Student: The target is an N-acetyltransferase from Corynebacterium: MTLVDKKNNDVSVSRNEAESRYEITYADAAKPAGFAEYLINDNDRIFYHTEIDDQFGGRGLASILVGEALKDTFPSGQVVVGLCPFVKGHVEKKGYDGAYRDGTKDDMAFIREMKR

The starting binder is a nanobody: QVKLEESGGGLVQAGGSLRLSCAASGSINDNYFVGWFRQAPGKEREFVADIYLGFGITYYADSVKGRFTIYRDNYKNTVYLQMNSLKPEDTAVYYCNAQHISSTPGYWGQGTQVTVSS

Modelled complex:
């Protein structure tokens, strides 16, 4: 089954390992419409920033993107860390069958150190 | 798109205090770390402290922990660095920096001189 936005346009979600992010892309588009960034610390997959291009707002893309990112993460056995409000909100509203915890001050410090 | 204006530097005796201000304008938002780096003559620019605007989380270099406090004004895009128990080793040009959480390059202020006499 293809994934569709609220307007029934086809999208796909992929993991870009080189950029450490999940990307949501419309069919035949050259660039992603949005992304969910993560970093790995030991067994934690820390989702720290989610962004949808403003021109595609209101189409449900963030929910699709995060939902697929969590489905992809589940088999790894890693703990999902919801530092990003979109991921935290998604888990609170829709649940997650894998290991999850809220982000902390220490997780933010790790992100800062790794982005330098 | 982000502009930073530092103020509050000056000359102070060892053991004294100063408060630096960094006023941010432009496209700054809650996804930024805002803080301070410093550079003494002939040395590399080094991290001092920053605050993540979205959650108010702060981080300090080991050399300033317990002496410096970074905080923001709740009603203005201004970040303050309270520097207490100043040492001659704190003498440097202090640069405000704003860096988006997902971006590598940041924005820099012009710097403000802090001089701590012994």
């Amino acid at each position: 089954m293809t994934l569709v936005d609220k307007k029934n346009n086809d999208v796909s979600v992929s993991r870009n390992e080189a950029e450490s992010r999940y990307e949501i892309t419309y069919a035949d588009a050259a660039k992603p419409a949005g992304f969910a960034e993560y970093l790995i610390n030991d067994n934690d997959r820390i989702f720290y920033h989610t962004e949808i291009d403003d021109q595609f707002g209101g189409r449900g893309l963030a929910s699709i993107l995060v939902g697929e990112a969590l489905k992809d993460t589940f088999p790894s056995g890693q703990v999902v860390v919801g530092l990003c409000p979109f991921v935290k909100g998604h888990v609170e509203k829709k649940g997650y069958d894998g290991a999850y915890r809220d982000g902390t001050k220490d997780d933010m410090a790790f992100i800062r150190e790794m982005k330098r | 798109q982000v502009k930073l204006e530092e103020s509050g530097g000056g000359l102070v005796q060892a053991g004294g205090s100063l408060r630096l201000s960094c006023a941010a304008s432009g496209s700054i938002n809650d996804n930024y770390f805002v803080g301070w780096f410093r550079q003494a003559p002939g040395k590399e620019r080094e991290f001092v402290a920053d605050i993540y605007l979205g959650f108010g989380i702060t981080y300090y270099a080991d050399s300033v922990k317990g002496r410096f406090t970074i905080y923001r004004d709740n009603y203005k895009n201004t970040v303050y660095l309270q520097m207490n128990s100043l040492k001659p080793e704190d003498t440097a040009v202090y640069y405000c920096n704003a860096q988006h959480i997902s971006s590598t390059p940041g924005y820099w202020g012009q710097g403000t001189q802090v001089t701590v006499s012994s």

How does it sit?

Tutor: All structures and outcomes here are computed from modelled complexes, not measured. Numbering is sequential along each chain, not by an antibody scheme.

The binder's Phe33, Tyr52, Phe55 and Ile57 gather around Met108 on a target helix. Binder Tyr59 lies against target Ala109 and Arg112, and binder Asp50 forms salt bridges with Arg112 and Arg116. In CDR3, Ile101 reaches from that helix to the target's strand residues Tyr48 and His49.

Student: Is the N31Q/Y52I variant worth pursuing for binding?

Tutor: No, it is predicted to bind far worse. Binder Asn31, in CDR1, only grazes target His49, while Tyr52, in CDR2, rests on target Met108. The variant has no reliable placement. Losing the aromatic ring may matter, but the changes come together.

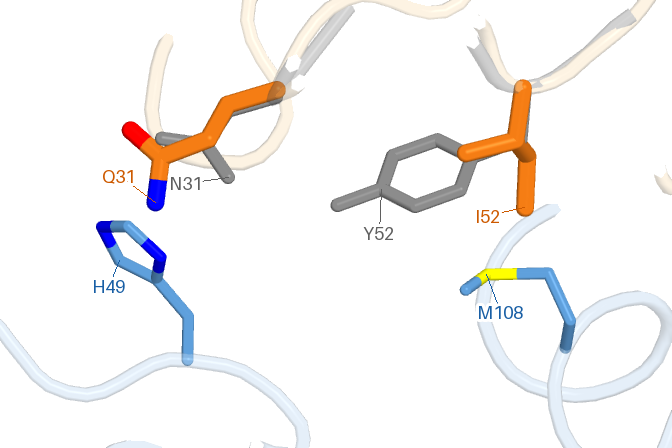
N31Q/Y52I laid onto the earlier pose near target His49 and Met108, with old side chains gray, new ones orange and target residues blue. Only one of the repeated predictions is pictured each time, with dashes for its possible hydrogen bonds; the description keeps to bonds found in a majority of the models.

Student: True or false: Y52R would cost the binder some of its predicted binding.

Tutor: True, a great deal, and no dependable pose remains. This isolates position 52. An aromatic ring suits the target's greasy Met108, whereas arginine probably brings unwelcome charge to a helix already rich in lysine and arginine.

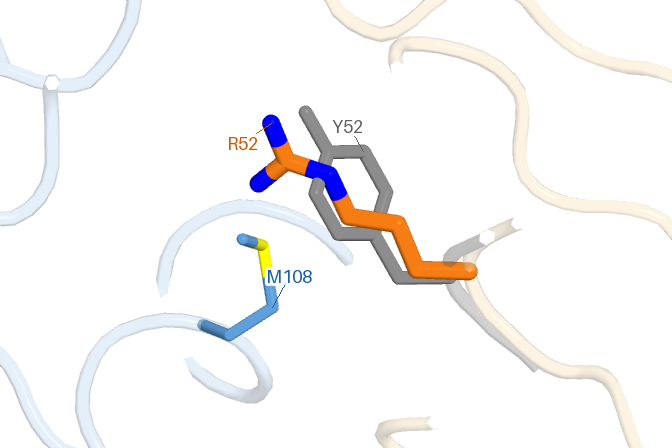
Y52R laid onto the earlier pose beside target Met108.

Student: Assuming N31W/S102V were built, would it beat the starting design?

Tutor: Probably not; it is expected to fall far short. Both original residues lie by target His49, and the variant finds no convincing fit. Tryptophan adds bulk and valine removes a hydroxyl from CDR3; either could be responsible.

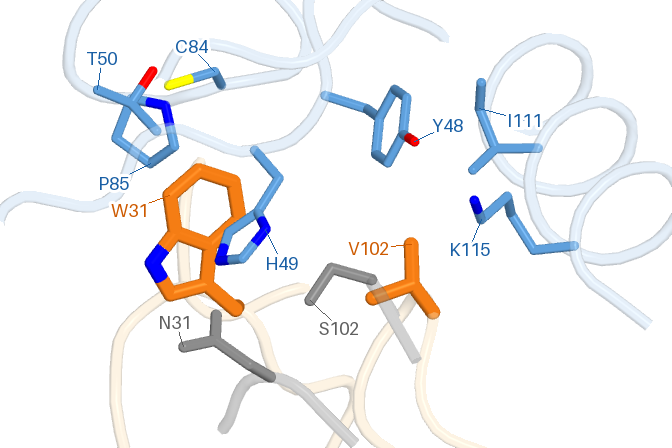
N31W/S102V with target residues including Tyr48, His49 and Pro85.

Student: Is N97D worth pursuing?

Tutor: Yes, it is predicted to bind better and becomes the working design. Asn97, in CDR3, hardly reaches target Arg116, but aspartate forms a salt bridge with it. Adding negative charge at nearly the same size plausibly suits this basic patch. Binder Gln99 also gains a hydrogen bond to the backbone of target Lys115, and binder Asn31 settles against His49.

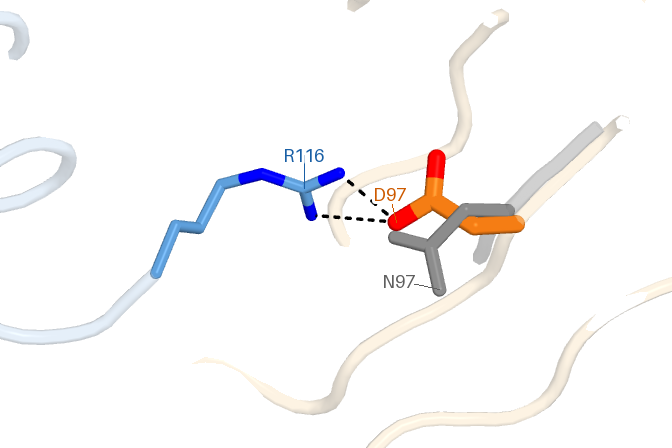
N97D beside target Arg116.

Student: True or false: D50N/Y52M/S102K would cost the working design some binding.

Tutor: True, the predicted loss is large, and the pose becomes uncertain. The changes remove the charge that pairs with target Arg112 and Arg116, the ring on Met108, and a serine now hydrogen-bonded to target Glu37. Their separate costs are unknown.

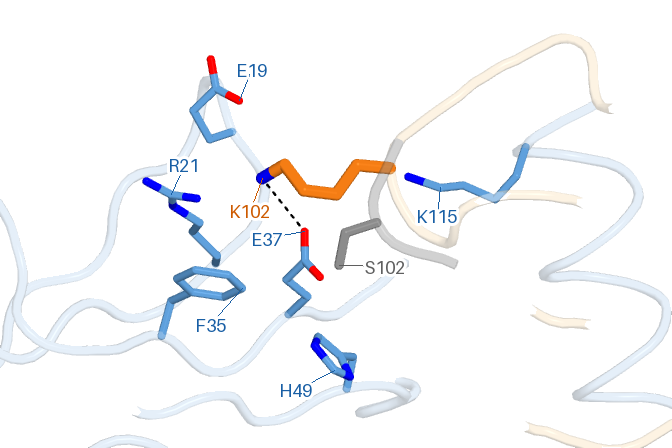
S102K with target residues including Phe35, Glu37 and His49.

Student: Would Y52P/T58R/Y59M, if built, beat the working design?

Tutor: Probably not; it is modelled as far weaker, without a trustworthy pose. CDR2 gives up its rings against target Met108 and Arg112. Proline may also distort the backbone, and Arg58 puts positive charge near target Lys105.

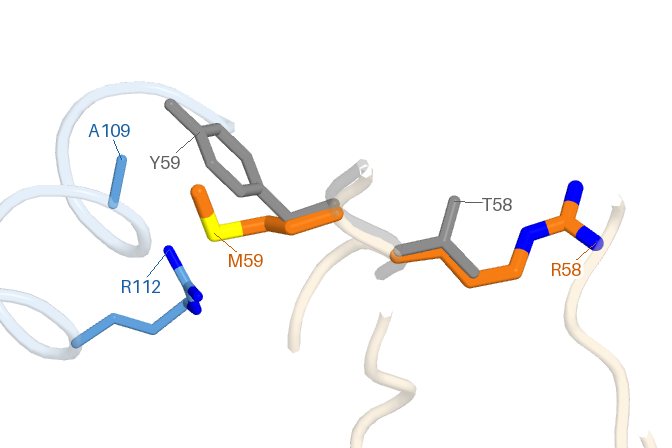
Y59M and T58R laid onto the earlier pose near target Ala109 and Arg112.

Student: Is I57L worth pursuing?

Tutor: Not for binding; the prediction is about unchanged, so Ile57 stays. Leucine touches target Lys105 and Met108 just as isoleucine does, suggesting that either shape fits. Elsewhere, binder Asp50 loses its bridge to Arg116 and binder Ile101 its contact with Ile111, at no evident cost.

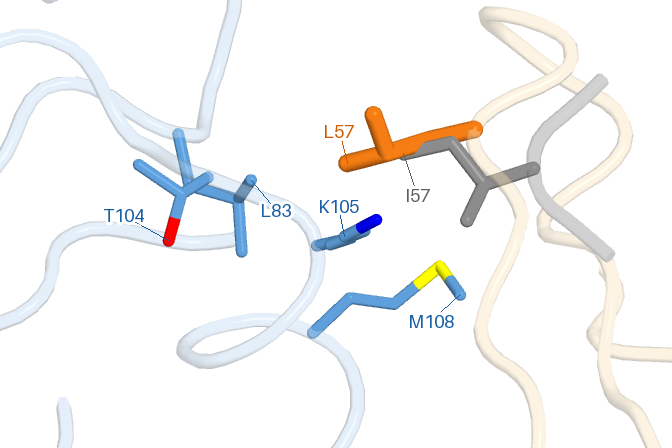
I57L with target Leu83, Thr104, Lys105 and Met108.

Student: True or false: D97R/S102K would cost some binding.

Tutor: True, predicted binding drops sharply, with no credible placement. Arg97 replaces the salt bridge to target Arg116 with like charges, a likely penalty. Lys102 might seem a match for target Glu37, but it displaces the serine's hydrogen bond and is not tested alone.

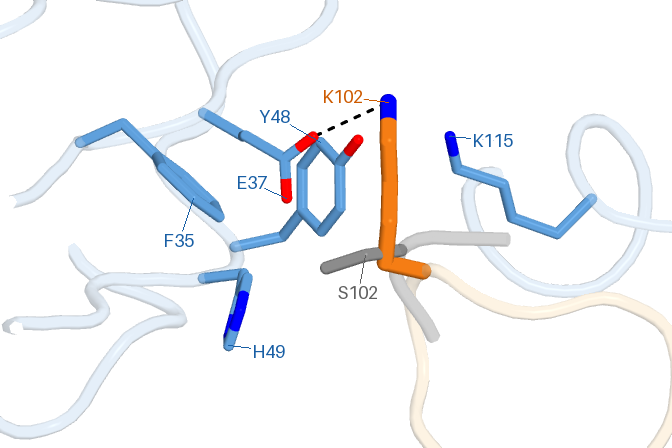
S102K with target Phe35, Glu37, Tyr48, His49 and Lys115.

Student: Assuming F55L were built, would it come out ahead?

Tutor: Probably not; the two are predicted to be even, so Phe55 stays. This CDR2 ring touches target Leu83, Pro85 and Met108, and leucine keeps the first two. Other contacts shift, with binder Tyr52 reaching Leu83 and Asp50 losing its bridge to Arg116. A ring seems dispensable here.

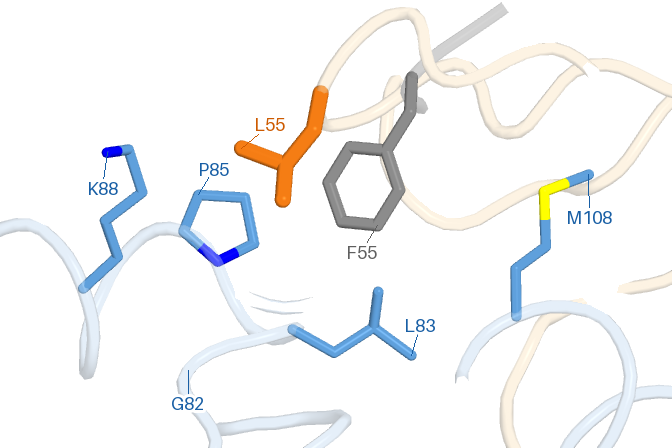
F55L with target residues including Leu83, Pro85 and Met108.

Student: Is F33M/D97E worth pursuing?

Tutor: No, it is expected to bind far worse and has no settled pose. Phe33, in CDR1, lies against target Met108, Arg112 and Arg116, and flexible methionine may not replace its flat face. Glutamate keeps the charge at 97, but its extra length could misplace the salt bridge.

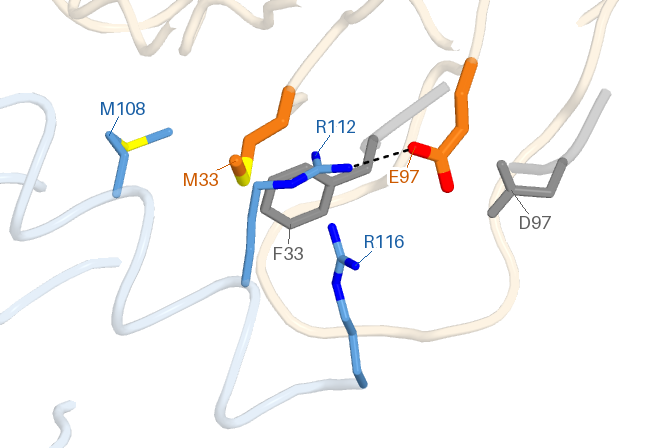
F33M/D97E with target Met108, Arg112 and Arg116.

Student: True or false: T58W/Y59W would cost some binding.

Tutor: False; it gains a great deal of predicted binding and becomes the working design. Binder Tyr59 by now rests on target Arg112 alone, whereas tryptophan spans Met108, Ala109 and Arg112. Position 58 only brushes target Lys105, before and after. That points toward the broader ring at 59, though neither change is isolated. Binder Ile101 also gains a backbone hydrogen bond to Lys115, while losing contact with Ile111.

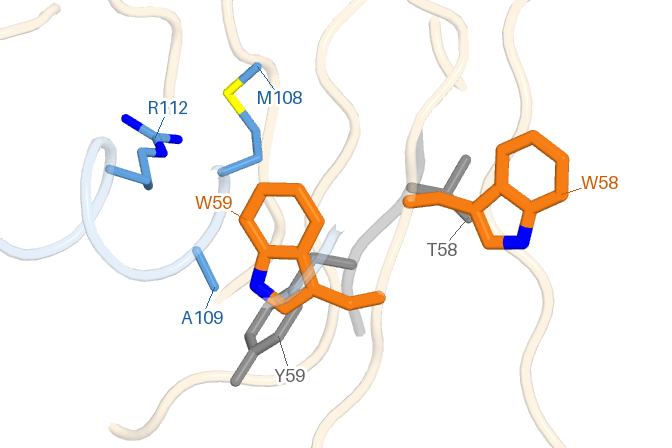
Y59W and T58W with target Met108, Ala109 and Arg112.

Student: Would F33W/D97N, if built, beat that design?

Tutor: Probably not; they are modelled as even, and neither change is kept. Trp33 adds target Ile111 and Lys115 to the Met108 and Arg112 contacts. Binder Asp97, now bridged to Arg112, gives way to a neutral hydrogen bond, and binder Gln99 and Thr104 stop resting on Lys115. Gains and losses may cancel.

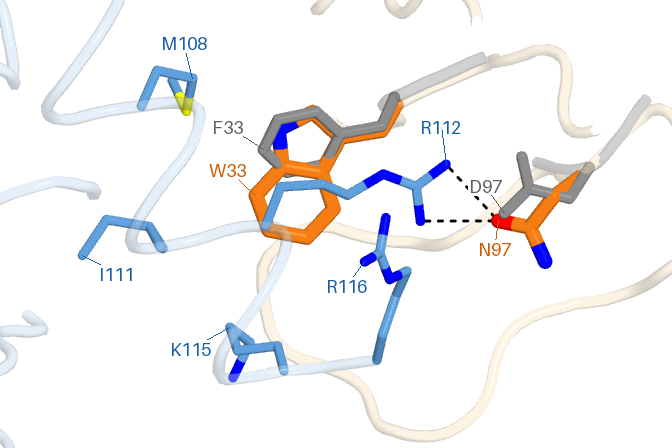
F33W/D97N with target Met108, Ile111, Arg112, Lys115 and Arg116.

Student: Is F33L/I57V/T104I worth pursuing?

Tutor: No, predicted binding is far worse, and the pose is unreliable. Smaller residues at 33 and 57 may leave target Met108 poorly covered, while CDR3 loses a polar threonine against target Lys115. The causes cannot be separated.

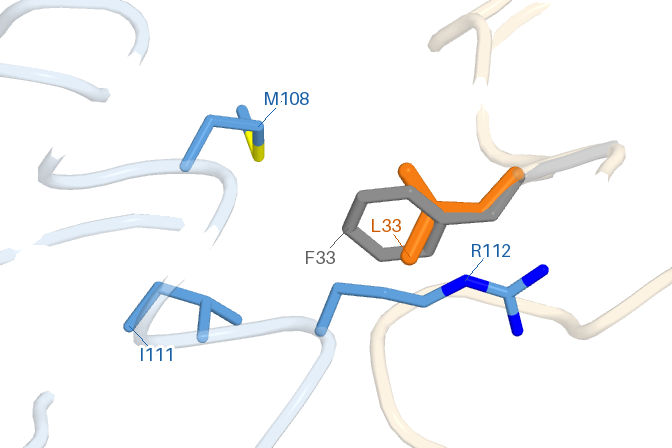
F33L laid onto the earlier pose near target Met108, Ile111 and Arg112.

Student: True or false: N31D/G35F would cost some binding.

Tutor: True, a large loss is predicted, with no clear docking position. These CDR1 residues barely reach target His49 and Arg112, respectively, so lost contacts explain little. Phenylalanine may crowd a space that glycine leaves open.

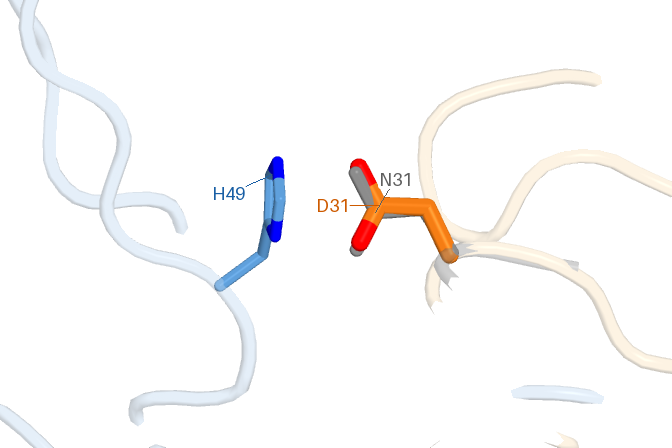
N31D laid onto the earlier pose beside target His49.

Student: Assuming I28V/F55L/I57L were built, would it beat the working design?

Tutor: Most likely, yes; it is predicted to bind better and takes over as the working design. Position 28, in CDR1, has no lasting target contact either way. Leu55 keeps target Pro85 but lets go of Leu83 and Met108, Leu57 retains Lys105 and Met108, and binder Ile101 gains Met108. Each leucine was neutral alone in an earlier design, and the contacts do not clearly explain the gain.

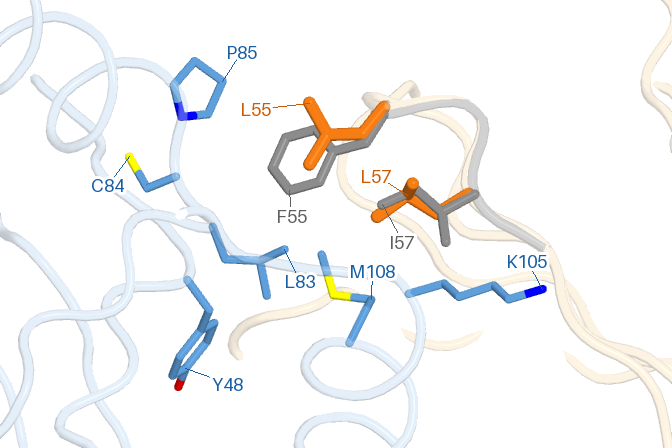
F55L and I57L with target residues including Pro85, Lys105 and Met108.

Student: Is G35R/L55Y worth pursuing?

Tutor: No, it is computed to bind far worse and lacks a believable pose. Arg35 puts bulk and positive charge near target Arg112. Tyr55 replaces the leucine on target Pro85, but phenylalanine was tolerated there, so suspicion leans toward position 35.

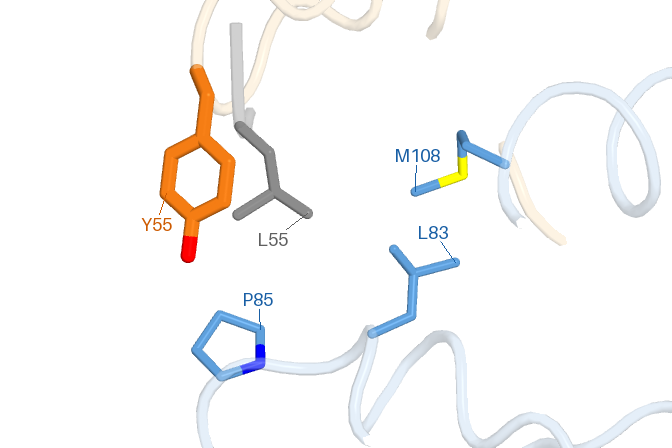
L55Y laid onto the earlier pose near target Leu83, Pro85 and Met108.

Student: Which design is best overall?

Tutor: The one carrying I28V/F55L/I57L/T58W/Y59W/N97D, predicted to bind far better than the start, with a confidently modelled interface: QVKLEESGGGLVQAGGSLRLSCAASGSVNDNYFVGWFRQAPGKEREFVADIYLGLGLWWYADSVKGRFTIYRDNYKNTVYLQMNSLKPEDTAVYYCDAQHISSTPGYWGQGTQVTVSS

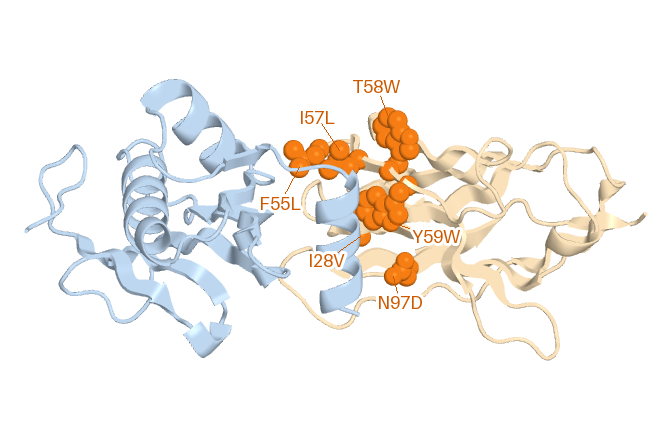
The whole final complex, with the target pale blue, the binder pale orange and side chains that differ from the start as orange spheres.

Student: What does this target want from a binder?

Tutor: The predictions favor aromatic cover over its Met108 and Arg112, from binder Phe33, Tyr52 and Trp59, with Trp58 carried alongside. They favor aspartates at binder positions 50 and 97 to pair with Arg112, and hydrophobic residues such as leucine at 55 and 57 against target Pro85, Lys105 and Met108. In CDR3, Ile101 joins the target's strand and helix, Gln99 and Thr104 engage Lys115, and Ser102 hydrogen-bonds to Glu37.

They disfavor arginine at binder position 52. Less certainly, because these changes come in combinations, they argue against losing the rings at 33 and 59, replacing Gly35 with something bulky, altering Asn31 or Ser102, and adding positive charge opposite the target's basic helix.